The target is a lipid/polyisoprenoid-binding YceI-like domain-containing protein from the Bacteroidota/Chlorobiota group.

Target sequence: MKVKFWKTIVLLMFFSAFTFAQTTFSSNASDTRNQATFESNAPLEDIVGVSNKLNSNITLNLNDITSSPKGNVKVELGAMKTGIDLRDQHLRSANWLNTEKYPHAEFELTEISDASSKNLSDTKPVKATAKGKLSIHGVTKEISAPVELTYYKETDQTKARVAGNLLKVSAGFTIKLSDYKISIPSMVAGKVDETIKVSVNFIASDSK

Starting nanobody, numbered sequentially rather than by an antibody scheme: EVQLVESGGGLVQAGGSLRLSCVASGITVSSRAMAWYRQPPGNERDWVATIYKSTKIYADSVKGRFTVSRDNAKNTLYLQMNSLEPEDTATYYCWDGEEMIWGQGTLVTVSS

Folding the sequences together gives this model.
């Protein structure tokens, strides 16, 4: 008669909530703390461009970031600054980026792989590979980039940054200007490296 | 643990100069983009300047008057503020773009 009390306890342990919800995190270009950098390291000159105007929308399953991730990150190229106003004007011109016609560098996330952890736990960084389509200057190429993702549950301290639960994203990769049909004029050869190092750092929030 | 400590704020008359310092620990200031922001009384924080490698960029309102720099040996970021105006009155914050953290801030008051 005493054996039946154990079975009730075991059944209660199986009522743990199981969620498949995806979470969407977004950021707006008005948050100038987010940034993308573009670096040319040529023998005659180092040039770094910085844009603080970045929009993002990232949708992830926090329990498995490799399961159907999607996202879009847009960087306003017209807002890029290199520290020399005349150079910034030239970069926006039709001979270079033509930002009137092609105002954004845009990344569309298609896959996350090689994740150091499938789940995003509060405050614990996860390293992974992000695959997607990068569009610059009207040309779209598939790329892979190492990424670090960190999830933060909302606290009084995180609210000082922005309301909501947060996704911190850090990514770095390289591009070749010729792959995007951006030619280096011969008179600036040696001052501009065709290979550009790109770094992207932003915080997005699920508060919307 | 990463910490940023701003100093050098104070009261100054219009047209004067101040140099702000930001001493960093737990990171290397030369390895990432570093920035200054300011928060005028009753307003949101505004971007002031960014430094990364050889590139220095400034908000239009401070260009030509403010200079951002760093001392790698001291792991310290500086903001030289010249030709100060009453509109420059704010709490100034050092910012690490990779860790996405602030210092505690240093108050600058510019009297007319």
């Amino acid at each position: 008669m005493k054996v039946k009390f154990w079975k009730t306890i075991v059944l209660l342990m199986f009522f743990s909530a199981f969620t498949f919800a995806q979470t969407t995190f977004s950021s707006n270009a008005s948050d100038t703390r987010n940034q993308a950098t573009f670096e040319s390291n040529a023998p005659l000159e180092d040039i770094v461009g910085v844009s603080n105007k970045l929009n993002s929308n990232i949708t992830l399953n926090l329990n498995d970031i490799t399961s159907s991730p999607k996202g879009n990150v847009k960087v306003e190229l017209g807002a890029m600054k290199t520290g020399i106003d005349l150079r910034d004007q030239h970069l926006r011109s039709a001979n270079w980026l033509n930002t009137e016609k092609y105002p954004h560098a845009e990344f569309e996330l298609t896959e996350i792989s090689d994740a150091s952890s499938k789940n995003l736990s509060d405050t614990k960084p996860v390293k992974a590979t992000a695959k997607g389509k990068l569009s610059i200057h009207g040309v779209t190429k598939e790329i892979s980039a190492p990424v670090e993702l960190t999830y933060y549950k909302e606290t009084d301290q995180t609210k000082a940054r922005v309301a909501g639960n947060l996704l911190k994203v850090s990514a770095g990769f390289t591009i070749k200007l010729s792959d995007y049909k951006i030619s280096i004029p011969s008179m600036v050869a040696g001052k501009v490296d065709e290979t550009i190092k790109v770094s992207v750092n932003f915080i997005a929030s699920d508060s919307k | 643990e990463v910490q940023l400590v701003e100093s050098g704020g104070g009261l100054v008359q219009a047209g004067g100069s101040l140099r702000l310092s930001c001493v960093a620990s737990g990171i290397t200031v030369s390895s990432r983009a570093m920035a200054w922001y300011r928060q005028p009384p009753g307003n949101e924080r505004d971007w002031v300047a960014t430094i990364y490698k050889s590139t220095k960029i400034y908000a239009d309102s401070v260009k030509g008057r403010f200079t951002v720099s760093r001392d790698n040996a001291k792991n310290t970021l500086y903001l030289q503020m010249n030709s100060l105006e009453p509109e420059d009155t704010a709490t100034y914050y050092c910012w690490d773009g990779e860790e996405m953290i602030w210092g505690q801030g240093t108050l600058v008051t510019v009297s007319s």

All structures and outcomes described here are computed predictions, not laboratory measurements.

## Candidate 1: E99M

The predicted effect of E99M is to reduce binding relative to the starting design, which remains the template. Glu99, in the binder's CDR3, forms a salt bridge with the target's Lys168. Methionine has no charge to sustain that pairing, which may be why the variant finds no reliable pose.

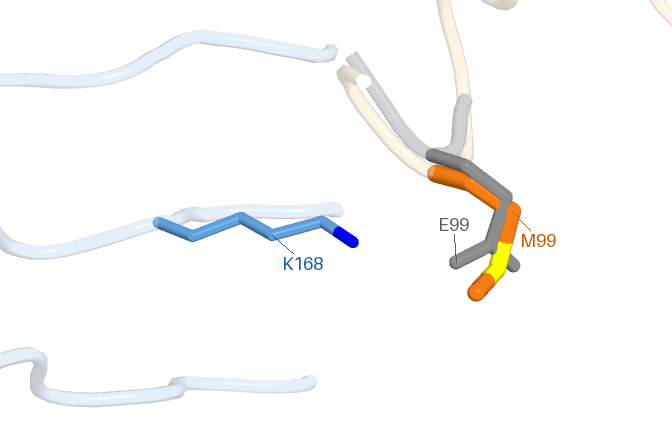
E99M near the target's Lys168, with the old side chain in gray, the new one in orange and target residues in blue. The close-ups each come from a single predicted structure, whose polar contacts are dashed; the text counts only contacts that most of the models share.

## Candidate 2: M100F

For the binder carrying M100F, predicted association is favored over the template. In CDR3, Met100 lies against the target's Lys168, Asn201, Phe202 and Ile203, whereas Phe100 settles against Tyr152, Thr158 and Leu166. The binder's Glu98 gains a salt bridge to Lys168 and its Asp46 a hydrogen bond to the target's Thr32, while its Thr55 stops leaning on Thr82. The gain may reflect both the larger hydrophobic ring and this rearrangement. This candidate becomes the template.

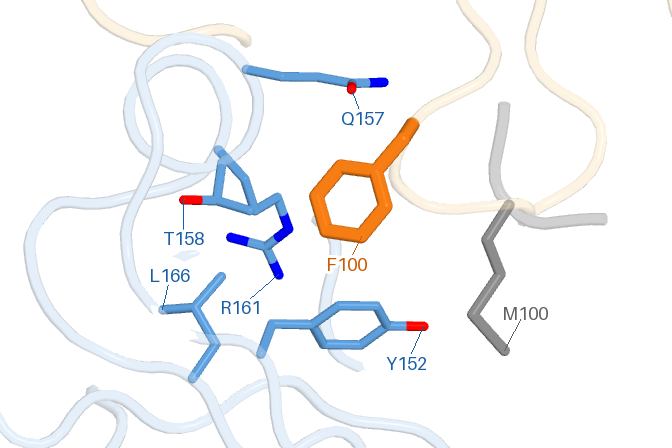
M100F with the target's Tyr152, Gln157, Thr158, Arg161 and Leu166, the old binder overlaid on the new pose.

## Candidate 3: I57M, Y58G, G97P

Together, I57M, Y58G and G97P make for a better predicted binder. In CDR2, Met57 keeps isoleucine's contacts with the target's Val50 and Lys81, but not Thr82. Tyr58 only grazes Lys81, so glycine gives up little. In CDR3, Gly97 has no lasting contact, whereas Pro97 rests on the target's Gln35 and may stiffen the loop. The binder's Asp46 and Trp47 lose their hydrogen bonds to the target's Thr32. No single substitution can be credited, and all three enter the template.

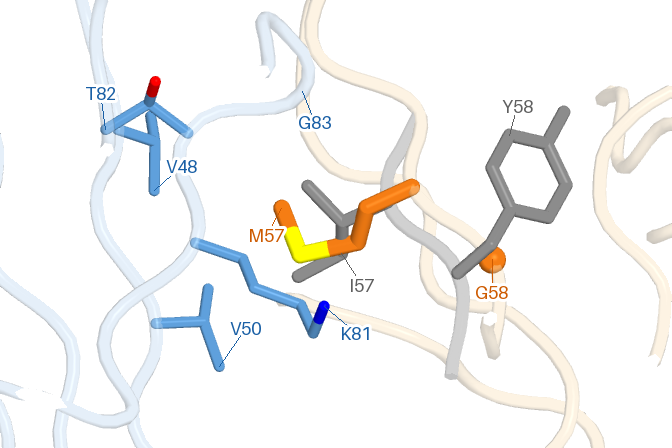
I57M and Y58G with the target's Val48, Val50, Lys81, Thr82 and Gly83.

## Candidate 4: A33N, Y52I, E98V

Combining A33N, Y52I and E98V sharply reduces predicted binding. In the template, Ala33 of CDR1 brushes the target's Gln35 and Thr37, Tyr52 of CDR2 rests on Val48, and the backbone of Glu98 hydrogen-bonds to Lys168. The variant has no dependable pose, and this candidate alone cannot show which change is responsible. The template stays.

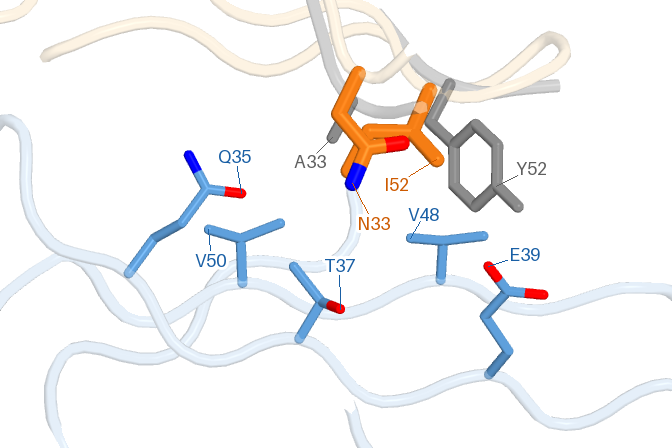
Y52I and A33N with the target's Gln35, Thr37, Glu39, Val48 and Val50.

## Candidate 5: A33N

With A33N alone, predicted association is strongly disfavored relative to the template. Alanine only just reaches the target's Gln35 and Thr37, yet replacing it leaves no credible pose. The larger, polar asparagine probably crowds that strand. This substitution is enough to account for the previous result, and it is dropped.

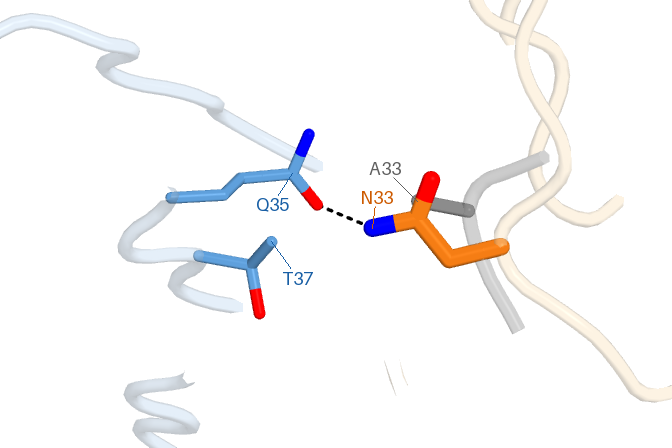
A33N with the target's Gln35 and Thr37.

## Candidate 6: E98V

On its own, E98V makes for a better predicted binder. Glu98 holds the target's Lys168 through its backbone rather than its charge. Val98 instead lies against the target's Asn201, and the binder's Phe100 gains contact with Asn34. A compact, nonpolar side chain seems to fit this strand surface better, a benefit masked in candidate 4. E98V joins the template.

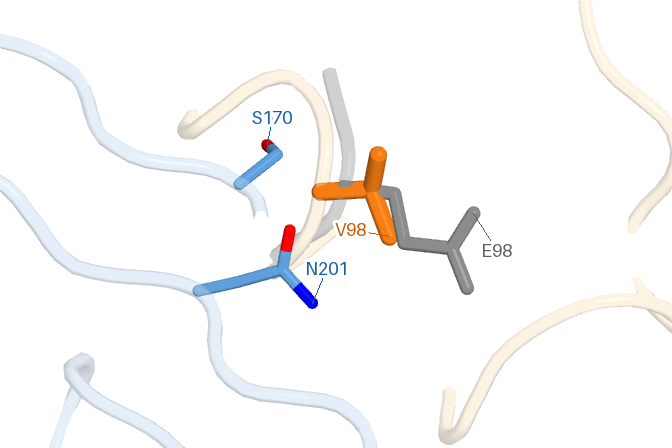
E98V with the target's Ser170 and Asn201.

## Candidate 7: K53F

K53F is predicted to reduce binding severely. Lys53, in CDR2, lies along the target's Glu39 and forms a salt bridge with it. Phenylalanine would put a bulky, uncharged ring beside that carboxylate, a plausible reason why no reliable pose emerges. The template keeps Lys53.

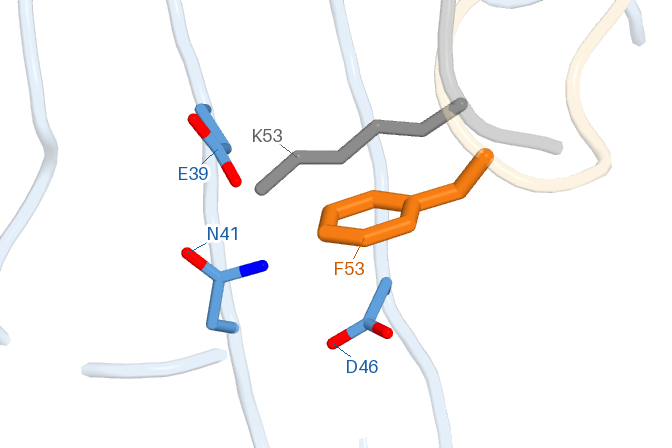
K53F with the target's Glu39, Asn41 and Asp46.

## Candidate 8: A33N

When A33N is added to the template that now carries Val98, predicted association is again strongly disfavored. Alanine's light touch on the target's Gln35 and Thr37 gives way to an uncertain pose. The change in CDR3 apparently makes no extra room here, so Ala33 stays.

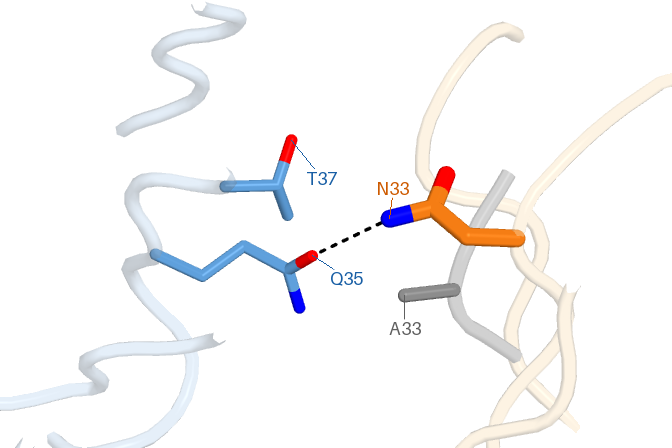
A33N in the Val98 background, with the target's Gln35 and Thr37.

## Candidate 9: Y52D

Y52D makes for a much worse predicted binder. Tyr52 covers the target's Val48, and the aspartate variant cannot be placed with confidence. Aspartate offers little surface to valine and brings a negative charge near the target's Glu39, so lost packing and repulsion may both contribute. The template is unchanged.

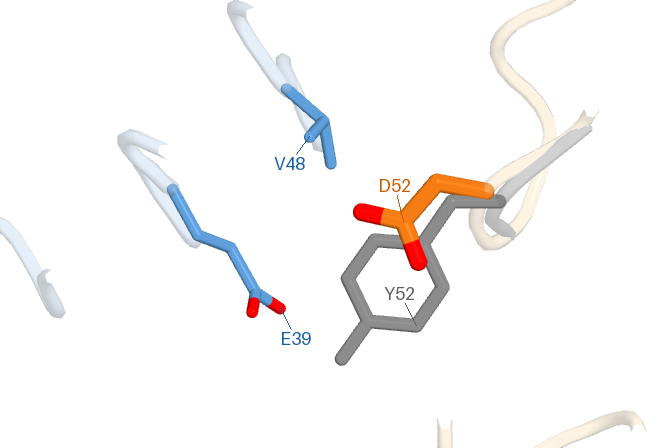
Y52D with the target's Glu39 and Val48, the variant overlaid on the earlier design's pose.

## Candidate 10: K53G, M57I, F100L

The joint effect of K53G, M57I and F100L is a steep fall in predicted binding. In the template, Lys53 pairs with the target's Glu39, and Met57 rests on Val50 and Lys81. Phe100 by now sits among the target's Arg33, Asn34, Arg161 and Ile203, with a backbone hydrogen bond to Arg161. The variant has no trustworthy pose. Losing the salt bridge and the ring could each matter, but their effects cannot be separated. None of the substitutions is kept.

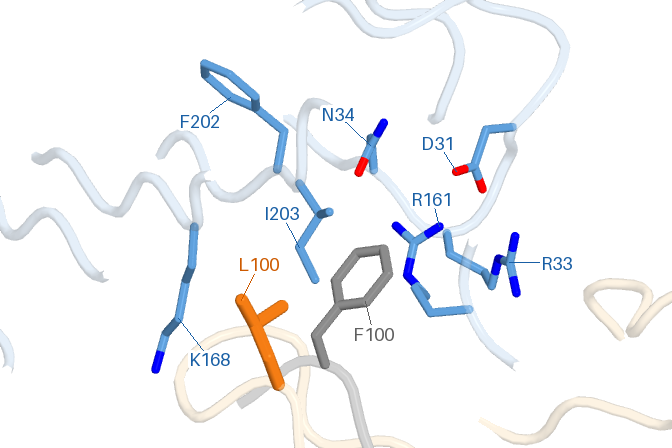
F100L with the target's Asp31, Arg33, Asn34, Arg161, Lys168, Phe202 and Ile203.

## Candidate 11: E99W

For the binder carrying E99W, predicted association is far less favorable than for the template. Glu99 makes a salt bridge to the target's Lys168 and a backbone hydrogen bond to Arg161, while the tryptophan variant lacks a convincing pose. As with methionine, a hydrophobic residue seems a poor replacement for the acid, and Glu99 is retained.

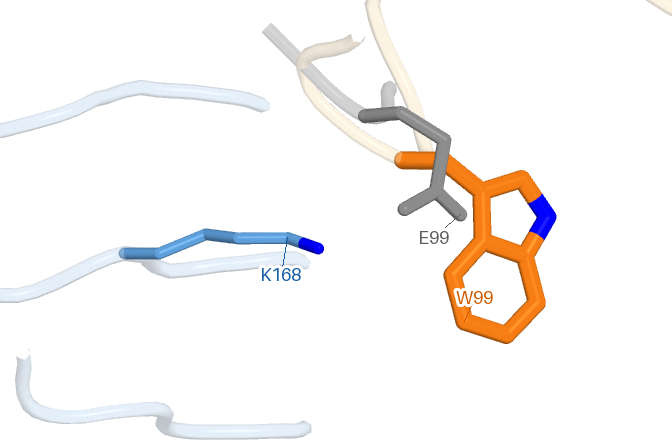
E99W with the target's Lys168.

## Candidate 12: M57Q

M57Q makes for a much worse predicted binder. Like methionine, Gln57 lies against the target's Val50 and Lys81, and it even adds a hydrogen bond to the Val50 backbone. Elsewhere the binder gains hydrogen bonds through Thr55 and Val98, but its Lys63 and Glu99 lose their salt bridges to Asp85 and Lys168. Those losses, or the cost of burying a polar amide, may outweigh the gains, though the contacts do not settle it. The template keeps Met57.

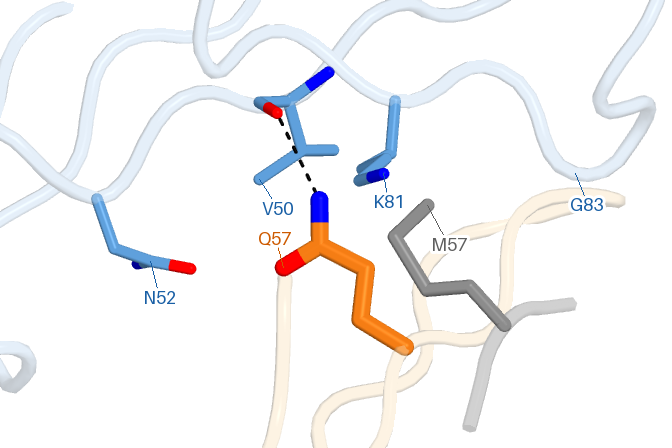
M57Q with the target's Val50, Asn52, Lys81 and Gly83.

## Candidate 13: Y52R, M57F

Together, Y52R and M57F improve predicted binding. Arg52 preserves tyrosine's contact with the target's Val48 and adds a salt bridge to Glu39. Phe57 covers the target's Val50 and Lys81, as methionine does, but with a broad nonpolar ring. The binder's Ala33 gains a backbone hydrogen bond to Gln35, and its framework Tyr37 gains hydrogen bonds to the target's Thr32 and Arg33, while Phe100 leaves Asn34. Either substitution could drive the improvement, and both enter the template.

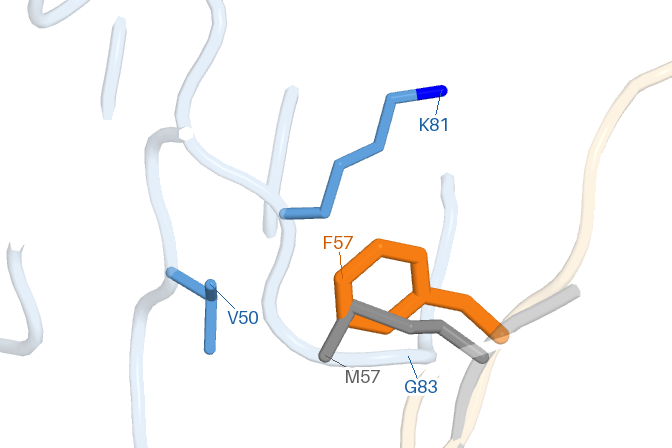
M57F with the target's Val50, Lys81 and Gly83.

## Candidate 14: R52I, K56I, W95Y

With R52I, K56I and W95Y, predicted association is heavily disfavored. In the template, Arg52 engages the target's Glu39 and Val48, Lys56 of CDR2 skims Gly83, and Trp95 of CDR3 lies against Arg33 and hydrogen-bonds to its backbone. Isoleucine cannot keep the salt bridge to Glu39, but with no reliable pose and several changes at once, the cause is unclear. The template stands.

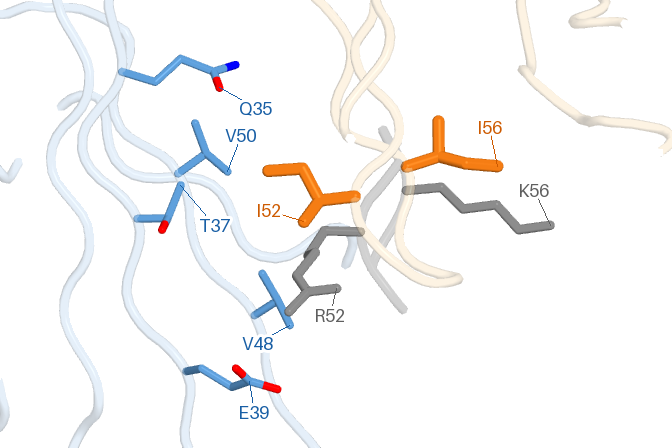
R52I and K56I with the target's Gln35, Thr37, Glu39, Val48 and Val50.

## Candidate 15: W95Y

W95Y alone makes for a far worse predicted binder, again without a dependable pose. Tyrosine is aromatic, but its smaller ring and differently placed donor probably cannot reproduce tryptophan's packing and hydrogen bond at the target's Arg33. This suffices to explain candidate 14, leaving the individual effects of R52I and K56I unknown. Trp95 stays.

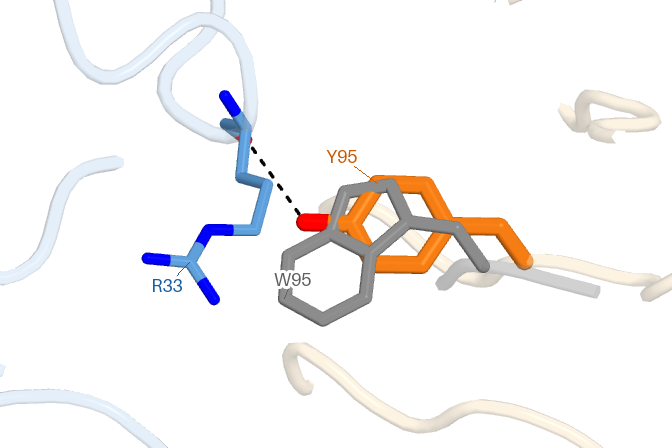
W95Y with the target's Arg33.

## What the predictions favor

The best design is candidate 13, which differs from the start by Y52R, I57F, Y58G, G97P, E98V and M100F. It is predicted to bind far better than the starting nanobody, with moderate confidence in the modelled interface.

Final sequence: EVQLVESGGGLVQAGGSLRLSCVASGITVSSRAMAWYRQPPGNERDWVATIRKSTKFGADSVKGRFTVSRDNAKNTLYLQMNSLEPEDTATYYCWDPVEFIWGQGTLVTVSS

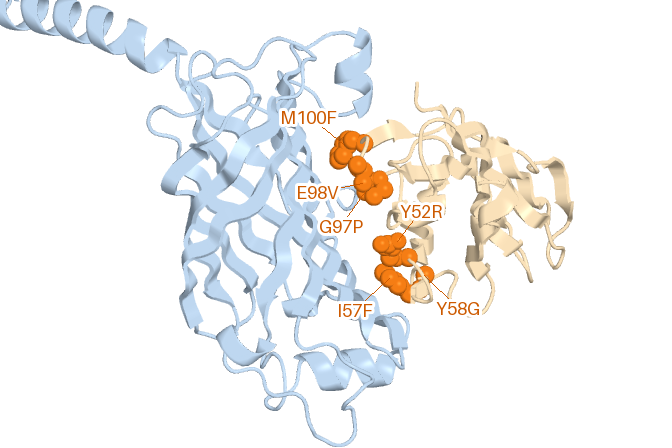
The final complex, with the target in pale blue, the binder in pale orange and side chains that differ from the start as orange spheres.

In CDR2, the predictions favor positive charge facing the target's Glu39, supplied by Arg52 and Lys53, whose long side chains also cover Val48. They favor a hydrophobic residue at binder position 57, over the target's Val50 and Lys81. Nearby, the binder's Thr55 hydrogen-bonds to the backbone of Val48 and Thr82, and its framework Lys63 pairs with Asp85.

Around the target's Arg33, the favored design places aromatic side chains: Tyr37, Trp95, Phe100 and Trp102. Compact residues suit the neighboring strands, with the binder's Ala33 and Pro97 at Gln35 and its Val98 at Asn201. Glutamate is preferred at binder position 99, although its salt bridge to Lys168 is not evident in the final model.

The changes the predictions argue against in the binder are asparagine at 33, an acid at 52, phenylalanine in place of Lys53, glutamine at 57, tyrosine in place of Trp95, and hydrophobic replacements for Glu99.